Sequence variants of a minibinder against a bacterial DUF35 protein

The surface covered by the binder was a stretch of β-strands and adjoining loops, rich in aromatic and aliphatic side chains, on a bacterial DUF35 domain-containing protein. The binder was a mostly helical miniprotein of 87 residues. All structures, and every judgment of whether a swap helped, harmed or maintained binding, were computed rather than measured.

Target sequence: MEKSILGYKCTKCAQVHYPNRTLCRKCGHNEFTTLPLPKSGKLLTFTHLYTLPADFEVTSIGLGIVELDGGTRITGQLEIEKPEIGMKVRGDVKMVRNDGYNNYYGMVFYRA

Starting binder: GNNSEDYLFRELLRYNKRLIAASGSKRAERIAREAQRELMEDELLMVLAEAISVVKKGISEEEPAKEFADNPAMERFFRELVEALRQ

This is the structural model for those sequences.
Amino acid sequence: MEKSILGYKCTKCAQVHYPNRTLCRKCGHNEFTTLPLPKSGKLLTFTHLYTLPADFEVTSIGLGIVELDGGTRITGQLEIEKPEIGMKVRGDVKMVRNDGYNNYYGMVFYRA
Amino acid sequence: GNNSEDYLFRELLRYNKRLIAASGSKRAERIAREAQRELMEDELLMVLAEAISVVKKGISEEEPAKEFADNPAMERFFRELVEALRQ
Repeated sequence: MEKSILGYKCTKCAQVHYPNRTLCRKCGHNEFTTLPLPKSGKLLTFTHLYTLPADFEVTSIGLGIVELDGGTRITGQLEIEKPEIGMKVRGDVKMVRNDGYNNYYGMVFYRA
Repeated sequence: GNNSEDYLFRELLRYNKRLIAASGSKRAERIAREAQRELMEDELLMVLAEAISVVKKGISEEEPAKEFADNPAMERFFRELVEALRQ
């Protein structure tokens, strides 16, 4: 079954947010509906973390800020060897962390 | 919602803030607080993580700074933070 990351759409002005917010950044309204975010976009910036908390399964992870095709920005992990600003990317929602109690899912981006 | 990707990035952000505090640099801590007021949480995470990495590796910040060229606030805080962590 395919999982999705949910965006939060202001019910007054339709501005889509991620992550959730108490108040809309554009108009200040306080009610949102959810919608699945697109899984493709353009890489805006990236970095690679080499120092992680002890309970992570990996020793390093790539991170990127992606402008999704609908205009919403989201941060996700990168599985890309040589990332470049402006690169087209595609995402899958995967389990990115398990702390022994809960499974956490997030977007992982690949070269398109 | 508190059982998805928001948890992951918040945990990583808190971890990197602790690394800044553990550095012993009061100036780096002040710069991180200023950056937190101006940047989104994910932008802040990337700035902190990259600055720590540059200092830990002992490399020049000039090439990594290009990753932030499209966001002058991120680039500025990145450069200031590297400078502070080296002192």

Each mutant was compared with the parent sequence, meaning the best design up to that point. Residues belong to the binder unless identified as the target's.

The first mutant combined D42E and E50N in helix 3. D42 had touched target I65 and hydrogen-bonded to target T75, while E50 had hydrogen-bonded to target T47. The pair was computed to be neutral and was not kept. E42 retained only the contact with target I65, whereas N50 preserved its hydrogen bond, suggesting that position 50 did not need a charge.

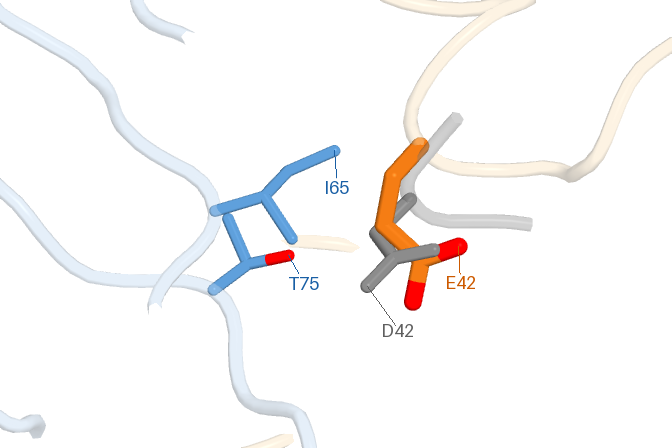
D42E beside target I65 and T75, with the old side chain in gray, the new one in orange and target residues in blue. In every panel, a dashed line is a polar contact in that particular model; a bond that most other predictions lack is treated as absent in the text.

E50H alone replaced the glutamate that bonded to target T47. This swap was computed to be favorable and entered the parent sequence. H50 kept the hydrogen bond and also rested against that threonine, while S53 gained a bond to the backbone of target H48. A ring offering both polar and packing contacts probably suited this strand.

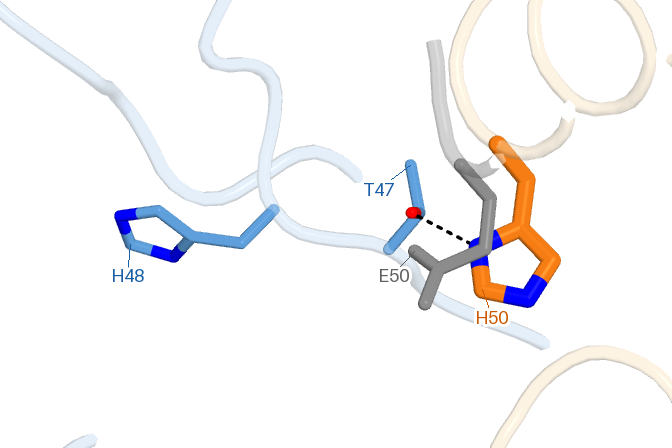
E50H with target T47 and H48.

L45Y altered a helix 3 leucine that lay against target L63. The mutant was computed to be strongly unfavorable, and no reliable binding pose emerged. Tyrosine may have been too large or too polar for this hydrophobic contact.

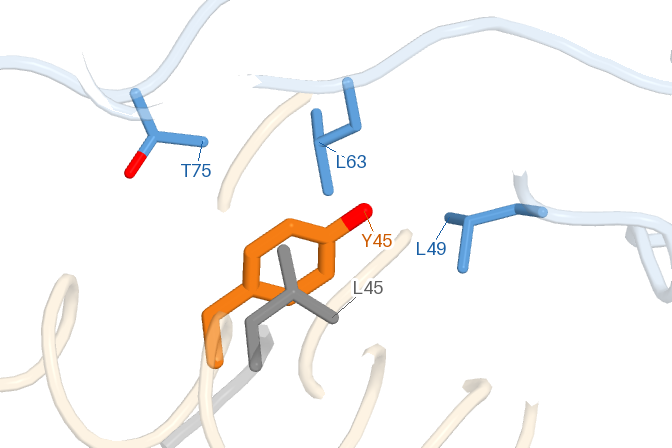
L45Y near target L49, L63 and T75.

One helical turn along, A49L enlarged an alanine that touched target L49. The computed effect was strongly unfavorable, with the binder's placement left uncertain. A bulky, purely hydrophobic side chain possibly crowded the target without offering anything in return.

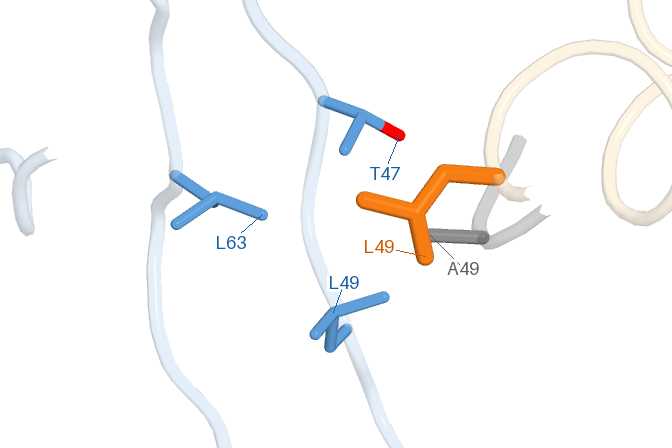
A49L near target T47, L49 and L63.

Y7Q in helix 1 was paired with S53F in helix 3. Y7 had contacted target R97 and Y104, hydrogen-bonding to the arginine, and S53 had bonded to the backbone of target H48. Together they were computed to be unfavorable. In a shifted pose, Q7 touched target Y104 and F53 met target Y50. Both original hydrogen bonds were gone, and either loss could have mattered.

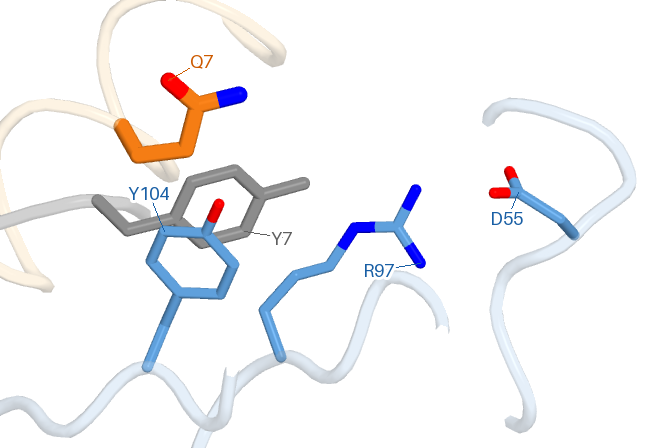
Y7Q with target D55, R97 and Y104.

E43R and L45T changed two helix 3 residues, which had respectively formed a salt bridge with target R73 and leaned on target L63. The combination was computed to be strongly unfavorable and gave no dependable pose. Repulsion between arginines and reduced hydrophobic contact were both plausible causes.

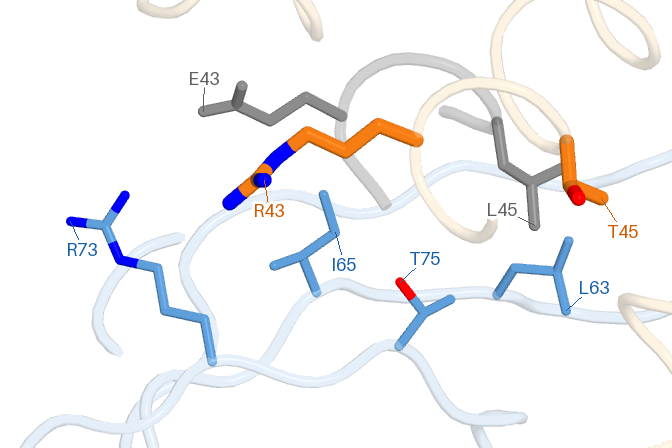
E43R and L45T with target L63, I65, R73 and T75.

M46W replaced a helix 3 methionine nestled among target T45, F46, T47, L63, G64 and I65. It was computed to be unfavorable, and the complex could not be modelled with confidence. A rigid indole probably could not follow the surface as flexible methionine did.

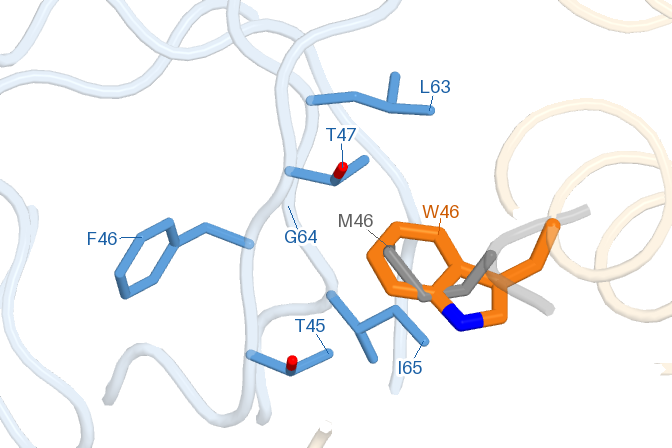
M46W among target T45, F46, T47, L63, G64 and I65.

M46K changed the same methionine, alongside E67D in helix 4, where the glutamate had touched target I85. The computed outcome was unfavorable, again without a trustworthy pose. Burying a charge at position 46 was a likely cost, although E67D could have contributed.

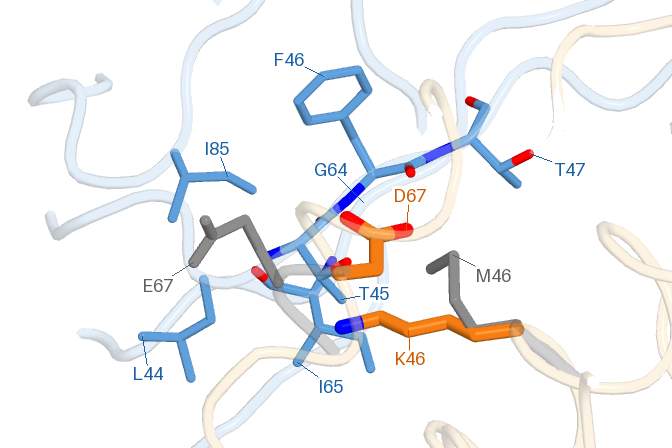
M46K and E67D laid onto the earlier design's pose, near target F46, T47, I65 and I85.

In helix 1, L8F and L19I replaced leucines that touched target F56 and T51, respectively. This mutant was computed to be neutral, so the parent sequence stood. The pose moved, F8 reached target V96 and R97 as well as F56, and I19 stayed on target T51. Losses elsewhere, including the E43 salt bridge, may have offset the added contacts.

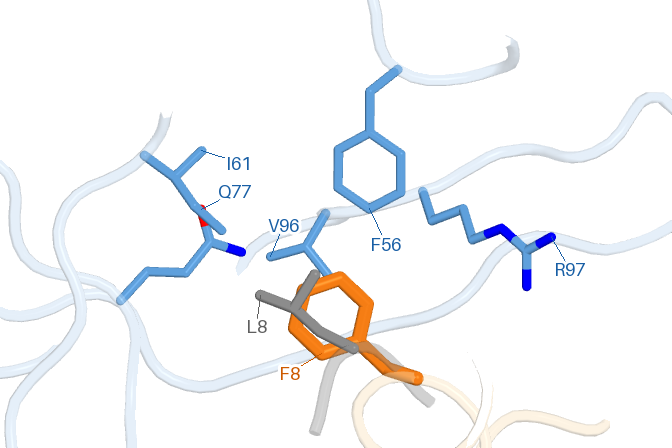
L8F with target F56, I61, Q77, V96 and R97.

E43K and E67M removed the glutamates that had paired with target R73 and touched target I85. The swaps were computed to be unfavorable. K43 only grazed target I65, while M67 lay against target F46 and bonded through its backbone to target T45. Either the reversed charge or the fit of methionine could have been responsible.

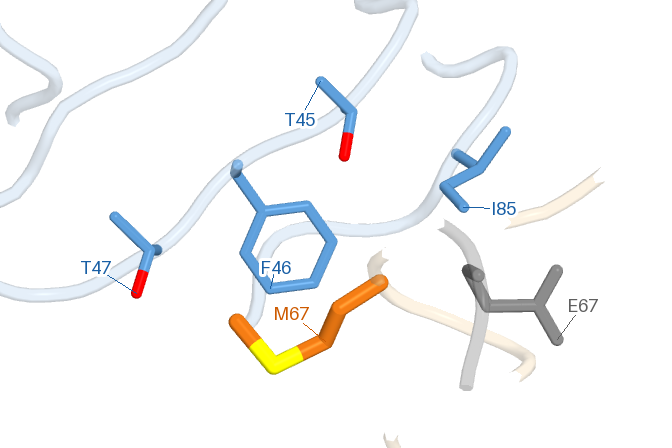
E67M near target T45, F46, T47 and I85, with the old binder laid onto the new pose.

E67G deleted the side chain that rested on target I85. The swap was computed to be favorable and joined E50H in the parent sequence. G67 itself only brushed target L44, T45 and I85, but its neighbor F68 gained contact with target T45. Removing the side chain may have let helix 4 settle closer to the strand.

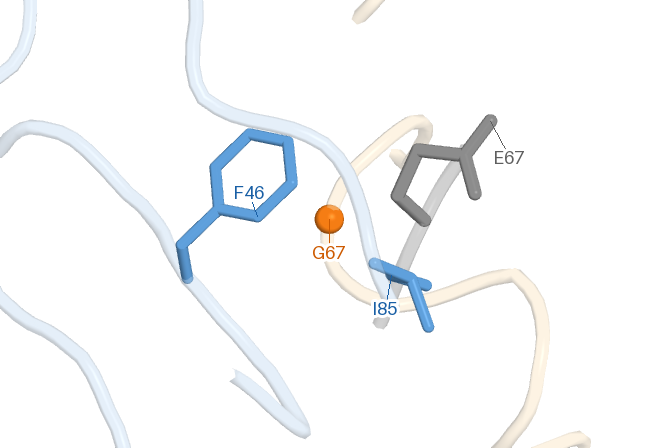
E67G near target F46 and I85, with the old binder laid onto the new pose.

E5S in helix 1 was combined with A49N. E5 had touched target G106 and shared a backbone hydrogen bond with target Y105, while A49 had touched target L49. The pair was computed to be strongly favorable, and both swaps were carried forward. S5 kept the backbone bond, and nearby N3 gained a hydrogen bond to target N102. N49 contacted target L49 and T51 and bonded to the backbone of target Y50 and T51. Those bonds could explain why asparagine fared better than the similarly sized leucine, although neither swap was tested alone.

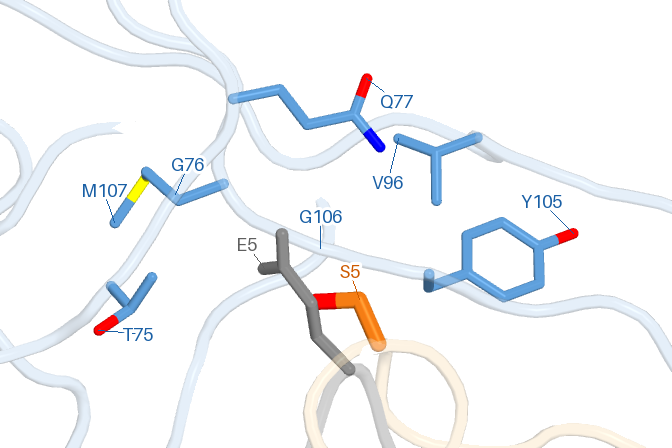
E5S with target Q77, V96, Y105, G106 and nearby residues.

G67Y placed an aromatic ring where glycine now shared a backbone hydrogen bond with target F46. Its computed effect was strongly unfavorable. Y67 leaned on that phenylalanine but lost the bond, consistent with a side chain holding the two backbones apart.

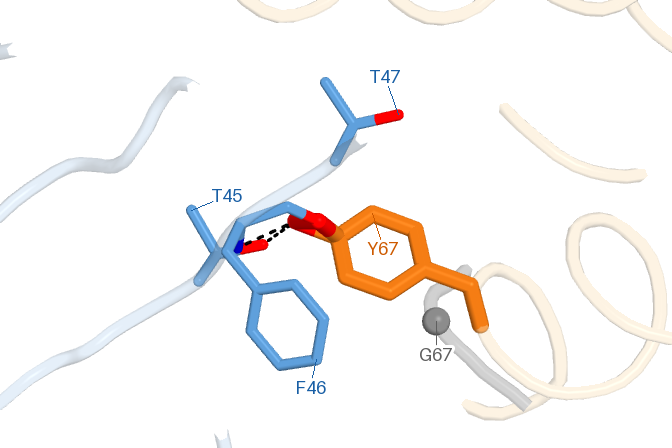
G67Y near target T45, F46 and T47, with the old binder laid onto the new pose.

K66F changed the adjacent lysine, which had only skimmed target F46 and I85. The mutant was computed to be strongly unfavorable. F66 met target T47, while the distant N3 lost contacts with target N102, N103 and Y104. The local contacts did not explain so large a penalty.

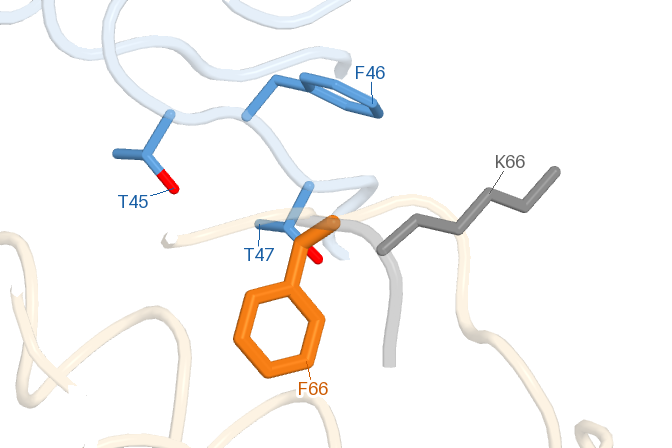
K66F near target T45, F46 and T47, with the old binder laid onto the new pose.

L8F was next paired with F68L. L8 had contacted target F56 and R97, and F68 had covered target T45 and T47. In combination, they were computed to be strongly unfavorable. F8 added target I61 to its contacts, but L68 scarcely reached the strand. Since L8F had appeared in a neutral mutant, loss of the F68 ring seemed the likelier cause, though the parent sequence had changed in between.

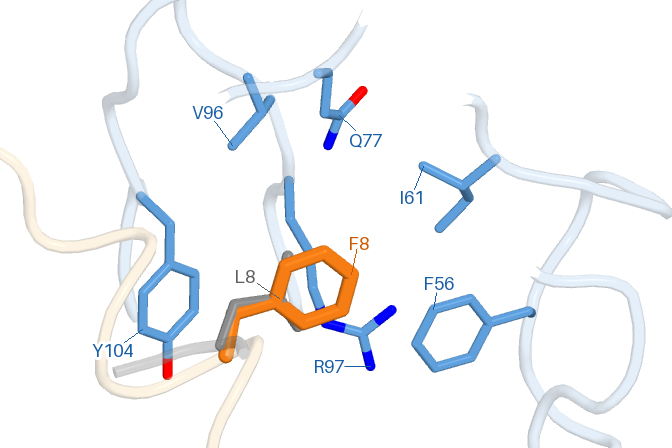
L8F with target F56, I61, R97 and nearby residues.

G67A added just a methyl group to the glycine bonded to target F46. This was computed to be unfavorable. A67 touched target F46, but its backbone bonded to target T45 instead. Even a small side chain appeared to disturb the close approach.

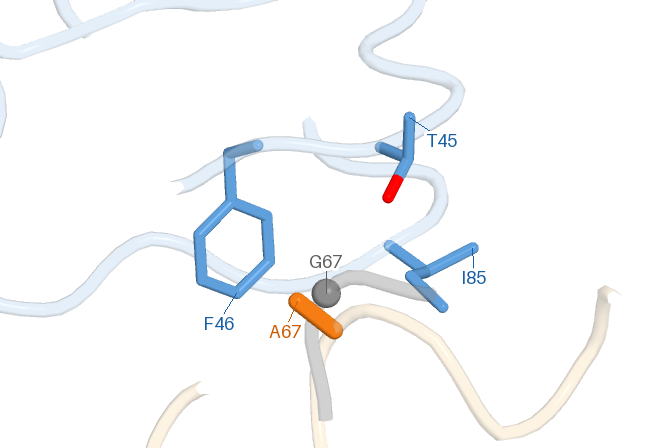
G67A with target T45, F46 and I85.

I59W and G67W replaced a loop isoleucine lying on target Y50 and the same backbone-bonded glycine. The computed result was strongly unfavorable. The binder shifted, leaving W59 without a stable contact and W67 only glancing off target T45 and F46. Crowding at position 67 fitted the earlier mutants, but I59W may have added to the cost.

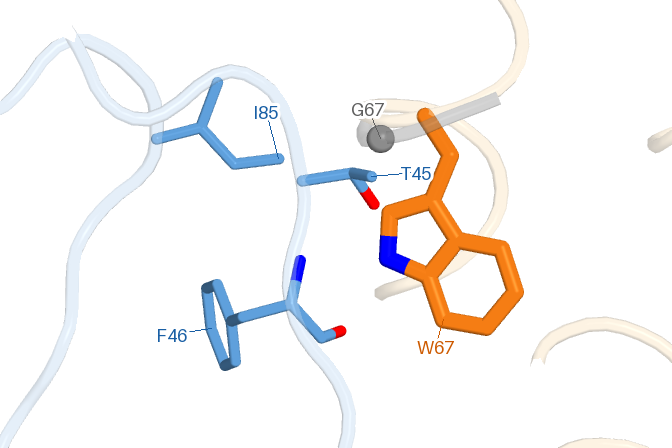
G67W near target T45, F46 and I85, with the old binder laid onto the new pose.

S53H exchanged a serine that touched target Y50 and hydrogen-bonded to both the backbone and side chain of target T51. It was computed to be strongly unfavorable. H53 kept only the contact with the tyrosine, as seen earlier for F53. A ring probably could not reproduce the short-range bonding of the small hydroxyl side chain.

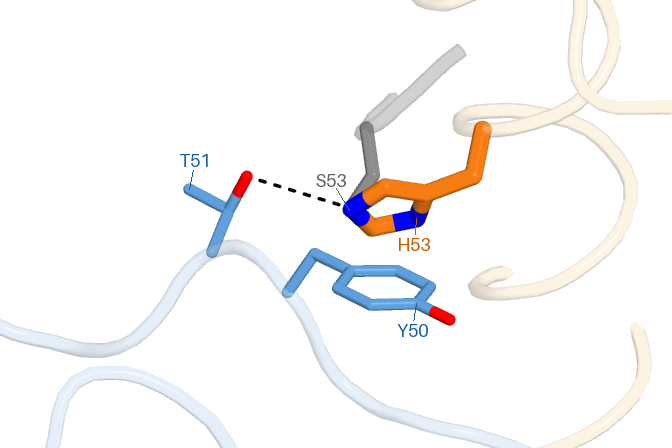
S53H with target Y50 and T51.

G1S was combined with K57M in helix 3. The N-terminal glycine had paired with the backbone of target Y101 and N103, while K57 had lain along target Y50 and bonded to its backbone. The two swaps were computed to be strongly unfavorable. S1 made no lasting contact, and M57 kept the packing without the hydrogen bond, so either could have mattered. N3 also lost its bonds to target N102 and N103, but this happened in every mutant of this parent sequence and did not single out G1S.

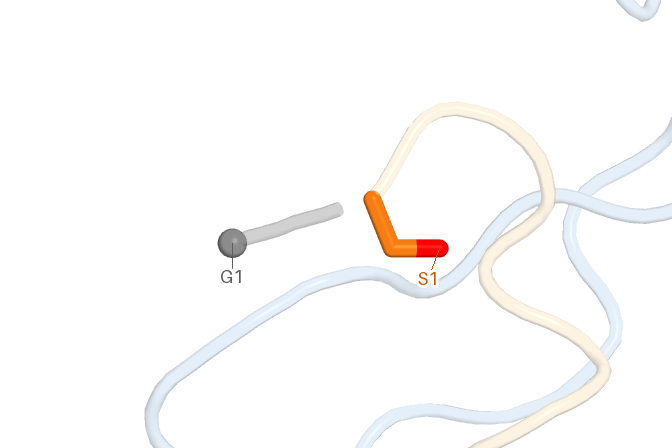
G1S, with the old binder laid onto the new pose and no target residue close enough to be drawn.

The best design overall carried E5S, A49N, H50 from the E50H swap, and E67G. Relative to the start it was computed to be strongly favorable, and its interface was predicted with confidence.

Final binder: GNNSSDYLFRELLRYNKRLIAASGSKRAERIAREAQRELMEDELLMVLNHAISVVKKGISEEEPAKGFADNPAMERFFRELVEALRQ

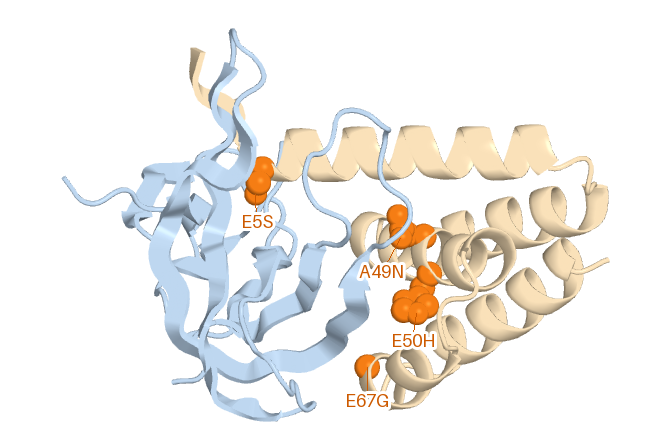
The final complex, with the target in pale blue, the binder in pale orange and side chains that differ from the start as orange spheres.

The predictions favored a hydrophobic center bordered by hydrogen bonds to the target's backbone. At the center, aliphatic L45 and flexible M46 covered the region around target L63, while L8, F9, L12 and Y15 supplied packing from helix 1. Along target T47 to T51, the preferred side chains were polar: an amide at position 49, histidine at 50, a small hydroxyl at 53 and probably lysine at 57. Glycine at 67, probably aided by an aromatic residue at 68, let helix 4 bond to the backbone of target F46, and G1, N3 and S5 paired with the backbone of target Y101 to Y105. The predictions argued against aromatic replacements at 45, 46, 53 and 66, leucine at 49 and every side chain tried at 67. Positive charge at 43 or 46 also appeared best avoided, although that evidence came only from double mutants.